User: How does this minibinder sit on adenine phosphoribosyltransferase from Bacteroidota?

Target: MSVREKIDNVIRTVPDFPKNGINFKDITSLLMDSELSNKIIDTFIQRLKNIKVDAIVGIESRGFLYGFLLANKMNIPFIPIRKKGKLPSETISMSYKLEYGTSTIEVHKKDIKKDWNILIHDDLLATGGTATAAAELIKKLDAKVAGFAFIISLDYLSGKSCLKKYSTNIITLKDYLI

Starting binder: RRLDRAELIDKDIAEYRDASGRRRIAALDVYRLPDGRIRYVLILNGDAATEVYDADRYFGFDYRQ

Computed backbone of the complex, before any changes:
């Protein structure tokens, strides 16, 4: 069974939440499967073998989990990107509007060095809005976007097209096409 | 503007059946409203319209909980 099939099979379904006929997909069940989790990390590393990466940023909160595991396995720094107001020292931030609200993310200004090649990680790629904001933070710090890594992609929402202006290295493991 | 002041706190997915009975995966965005309520925004595949649901309960992975 392929990694993408295993991911799909392990994700837990919560029926009729938030309403009847809508079934929530709880991806935290991946955390219970250490063998699959190791395989996810190994798959990311294989896909990154020809890409220079100096550090990994993970987007709060689920981007911390596999993002830290990946950085640790690659023996490079992990740097959290957090929601505004959660980081205790000098930060740089990016706000973006969504149809139903806003998001503001920030990173410690001194944690990312100029000209570093940064891999941006989160668990899910949907429209690409959050990852775009993260890429803009990296560029504001005069670092380079080496690429993006996601566990899941909702390809019909075209997030990959949105991200291609920052990097063509867009790694996704389980793509939902329709 | 109430929608501009809602904070996106999580991005999830959900499974549903479309009008022809076919299984689809939707985006499910989660917001915290200024009054503390939780708003789920369901973005259905192949439909520009979205569905909005309010709840008192949050299941997200958030270190602030």

Expert: All structures and outcomes here are computed, not measured. The binder's first strand pairs its backbone with target N23 and K25, while binder D10, K11 and D12 form salt bridges with target R62 and D122. Other strands cover target F17, P18, Y100 and Y156. This design is the first parent, the running best against which mutants are compared.

User: If Y40M/I43Y were made, would you predict a stronger or weaker binder?

Expert: Neither; the prediction is comparable to before. Methionine keeps target F17 but loses P18, while the new tyrosine reaches target Y100. Gains and losses may cancel, and the parent stays.

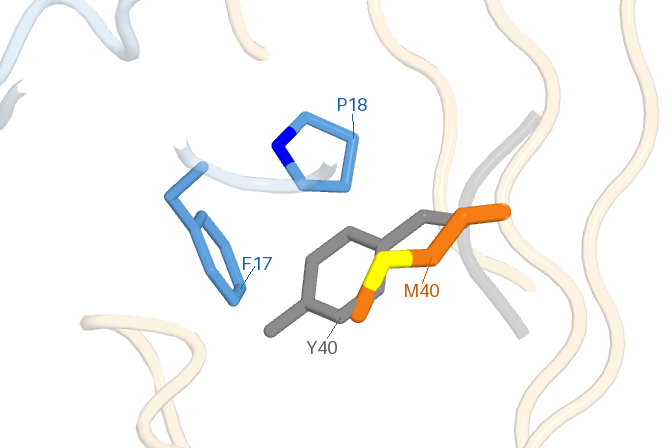
Y40M beside target F17 and P18, with the old side chain gray, the new one orange and target residues blue. Each close-up shows one of several predicted models, with close polar atoms joined by dashes; only those that persist from model to model count as bonds in the text.

User: Is D4W/I13V harmful or helpful?

Expert: Neither, by prediction, so it is not kept. Tryptophan gives up a salt bridge to target K97, suggesting that pair is dispensable. Valine preserves the backbone pairing with target K25 and the hydrophobic contact with L124 and L154.

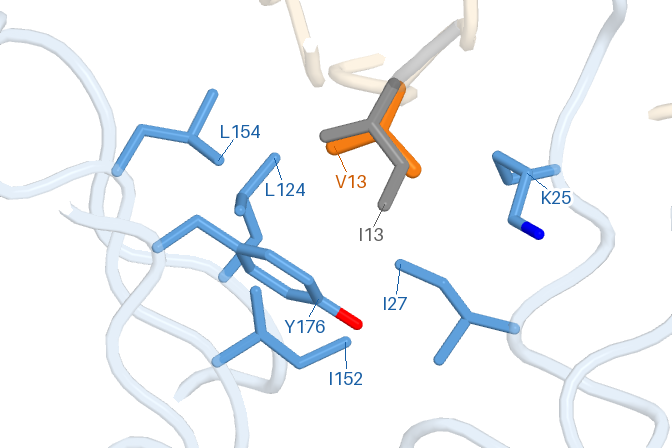
I13V among target K25, I27, L124 and L154.

User: How would binding shift with R64K?

Expert: It is predicted to strengthen, and this becomes the parent. Arginine lay against target K86, whereas lysine has no lasting partner. Elsewhere, binder I25 gains a backbone hydrogen bond with target I178 and binder A55 meets target F17, so the benefit may be indirect.

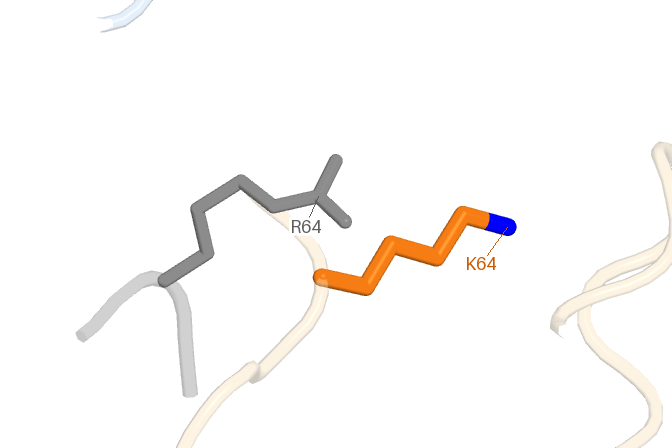
R64K, with the old binder laid onto the new pose and no target residue near enough to draw.

User: Does N45P/F59P favour or disfavour binding?

Expert: It favours predicted binding, and both edits are carried forward. Binder P45 keeps target Y156 but loses I178, while binder P59 touches target F17 and F24 as phenylalanine did. Proline restricts the backbone and may steady these loops, though this mutant cannot separate the edits.

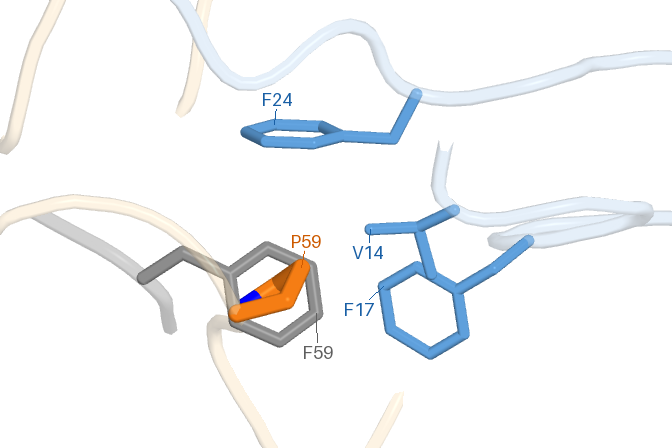
F59P beside target V14, F17 and F24.

User: Does binding get worse or better with I13R/E15A/K64M?

Expert: Far worse in the prediction, so the parent stays. No reliable pose emerges. Arginine may be putting a charge into the hydrophobic patch at target I27, L124 and L154, and alanine cannot keep the salt bridge to target K25. No edit can be blamed alone.

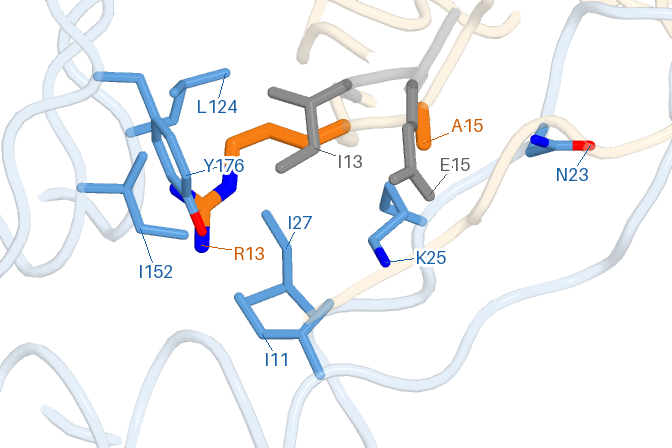
I13R and E15A laid onto the parent's pose, near target N23, K25, I27 and L124.

User: Would D29A/R57K make a stronger or weaker binder?

Expert: Weaker, as modelled, and it is dropped. Binder position 29 has no stable contact either way. At 57, lysine trades packing against target F17 for a hydrogen bond to the target's D16 backbone. Salt bridges to target K25 and D8 also disappear, which may contribute.

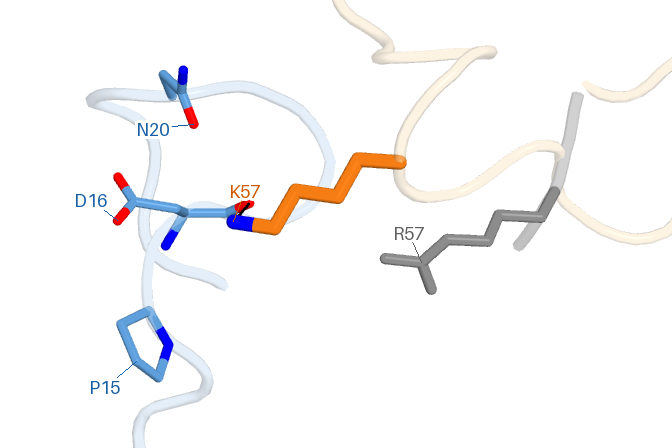
R57K near target P15, D16 and N20, with the old binder laid onto the new pose.

User: Is L8F/A55H harmful or helpful?

Expert: Apparently neither in the prediction, so the parent stands. Phenylalanine adds target S103 to its contact with L98, and histidine adds target P18 to F17, but binder L42 leaves target I22.

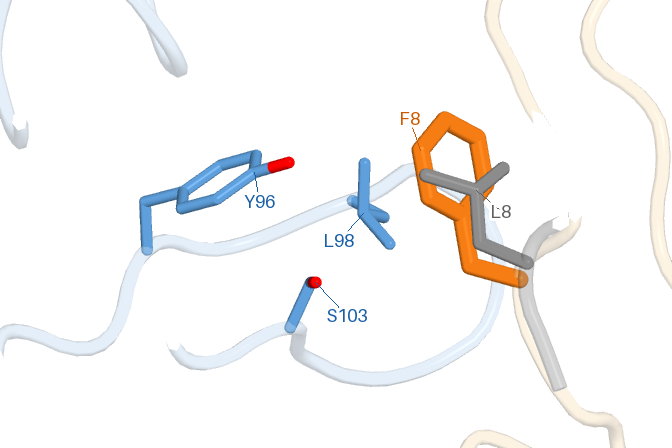
L8F beside target Y96, L98 and S103.

User: How would binding shift with L44P/A55H?

Expert: No real shift is expected, and neither edit is adopted here. Binder position 44 only grazes target Y156 as leucine or proline. Histidine again reaches target P18, to no net advantage.

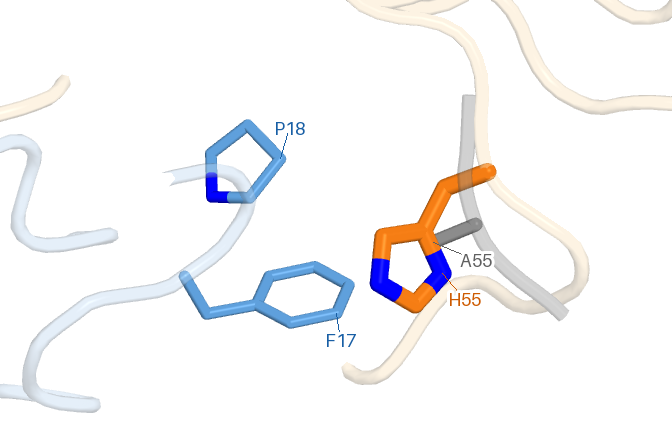
A55H beside target F17 and P18.

User: Does L3F/I13L/T50N favour or disfavour binding?

Expert: It disfavours predicted binding and is set aside. Phenylalanine stays on target Y100 and leucine adds target I152, but asparagine loosens the contact with target E99. A hydrogen bond to target K83 and salt bridges to K25 and D8 are lost, perhaps outweighing the gains.

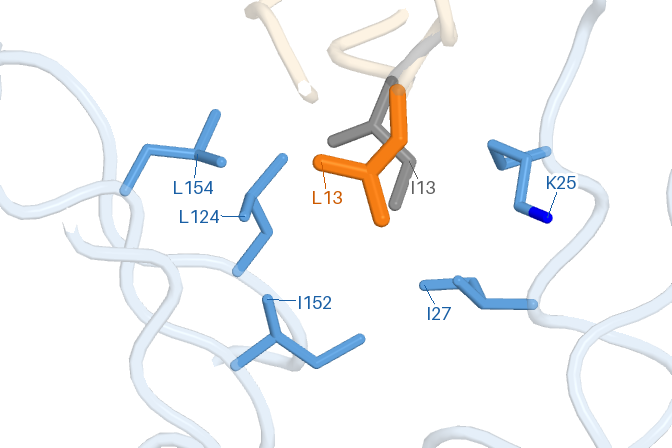
I13L among target K25, I27, L124, I152 and L154.

User: Is binding worse or better with L28I/A48E?

Expert: Worse, the predictions say, so the parent remains. Isoleucine keeps target F24 and adds P18, while binder position 48 stays out of contact. Binder K11 loses its hydrogen bond to target T130, but the contacts offer no clear explanation.

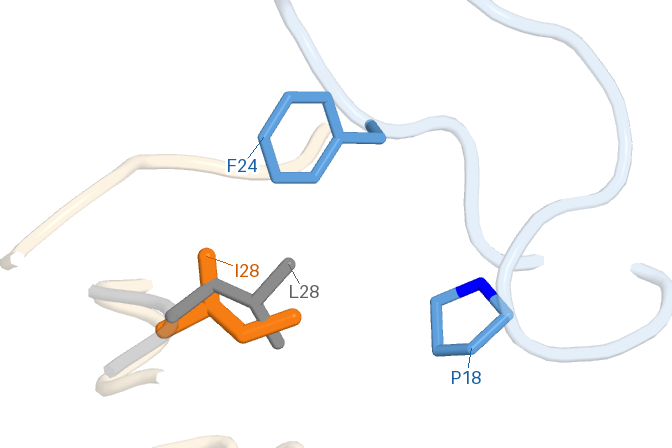
L28I beside target P18 and F24.

User: Would L8F/I9V/L44P give a stronger or weaker binder?

Expert: Stronger, by prediction, and this is the new parent. Phenylalanine spans target L98 and S103, valine retains the backbone hydrogen bond to target K83, and proline still only brushes target Y156. Binder K11 trades target T130 for a salt bridge with D122 and packing against L124. L8F and L44P each gave no gain alongside A55H, so I9V or the combination may matter.

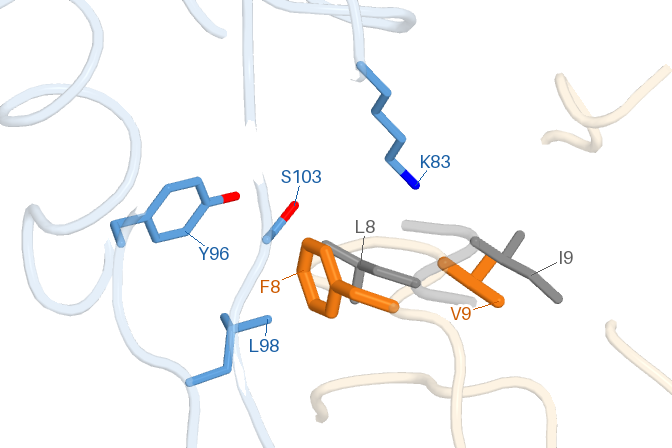
L8F and I9V near target K83, Y96, L98 and S103.

User: Is A55F harmful or helpful?

Expert: Harmful, as computed, so alanine stays. Both residues touch target F17, and the ring finds no new partner. Bulk alone is an uncertain explanation, since histidine was tolerated here in paired edits.

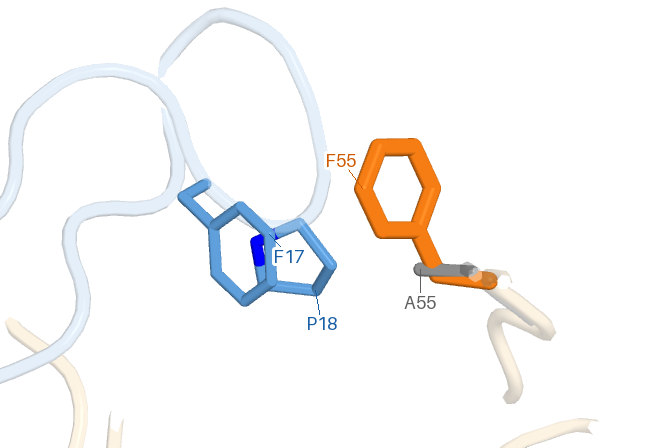
A55F beside target F17 and P18.

User: How would binding shift with P59F?

Expert: It is predicted to weaken, so proline stays. Phenylalanine adds target V14 to F17 and F24, but binder R57 loses target F17 and binder Y58 loses target F24. This lone reversal suggests that proline helps position its loop neighbours.

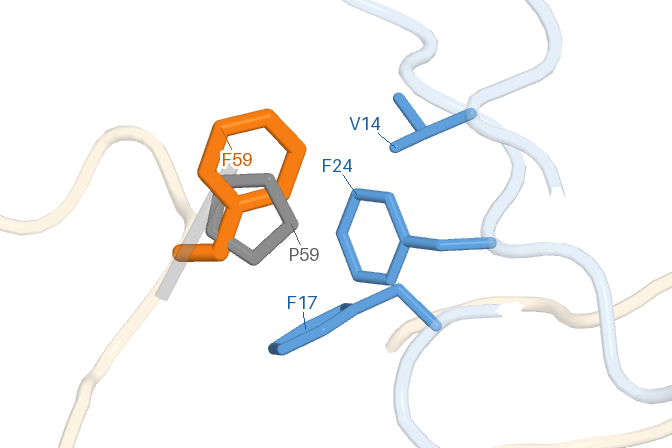
P59F beside target V14, F17 and F24.

User: Does I13L favour or disfavour binding?

Expert: It does neither in the prediction, and isoleucine stays. Leucine keeps the same target partners and adds I152. That casts suspicion on L3F or T50N for the earlier setback, although the parent differed then.

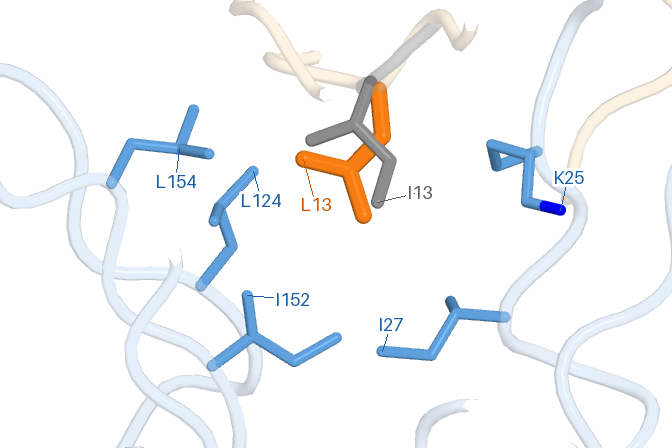
I13L near target K25, L124, I152 and L154.

User: Does binding get worse or better with D12G/Y40F/P59F?

Expert: Worse, as modelled, and the parent holds. Glycine gives up the salt bridge to target R62 and packing against F24. Binder F40 keeps target F17 and P18, while binder F59 loses target F24. P59F is unfavourable alone, so the cost of D12G is uncertain.

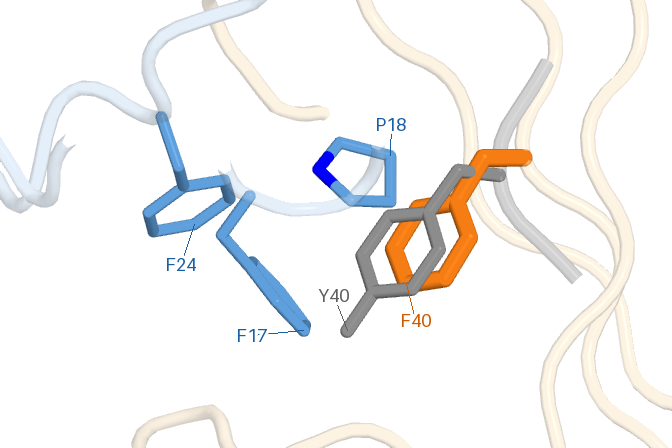
Y40F beside target F17, P18 and F24.

User: Would F8M/A27V/R57P make a stronger or weaker binder?

Expert: Much weaker, by prediction, so it is discarded. Valine gains target L154 and L157, but methionine loses target S103 and proline leaves target F17. Both backbone hydrogen bonds to target K83 vanish, as does the salt bridge to D122, suggesting a loosened first strand.

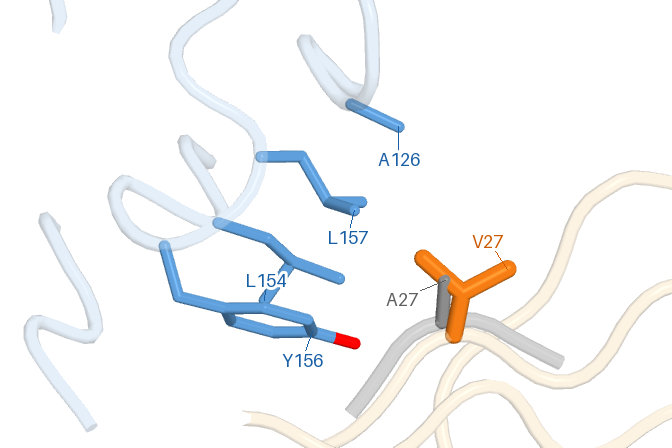
A27V among target A126, L154, Y156 and L157.

User: Which design is best overall, and what does this target want?

Expert: The best carries L8F/I9V/N45P/L44P/F59P/R64K, with a confidently modelled interface and far better predicted binding than the start.

Final binder: RRLDRAEFVDKDIAEYRDASGRRRIAALDVYRLPDGRIRYVLIPPGDAATEVYDADRYPGFDYKQ

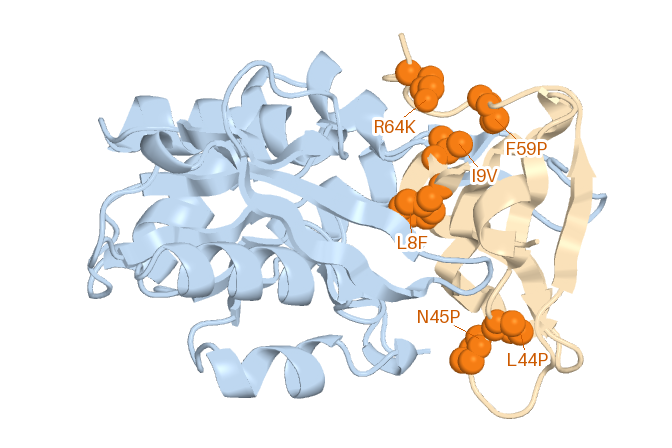
The final complex, target pale blue and binder pale orange, with side chains that differ from the start as orange spheres.

The predictions favour a first strand whose backbone bonds to target K83, K25 and N23. Along it, the best design has acidic D10 and D12 facing target R62, basic K11 facing target D122, and acidic E15 facing target K25. Binder position 13 suits an aliphatic side chain against target L124 and L154, and position 8 takes phenylalanine or leucine against target L98.

Binder aromatics Y31, Y40 and Y53 cover target Y100, F17 and P18. In that last region the predictions prefer proline at binder 59 and alanine over phenylalanine at 55, and they prefer lysine to arginine at 64. They argue against adding rings merely to gain contact. Less certainly, since these edits came in groups, they discourage a charge at binder 13, stripping the acids at 12 or 15, and replacing binder R57.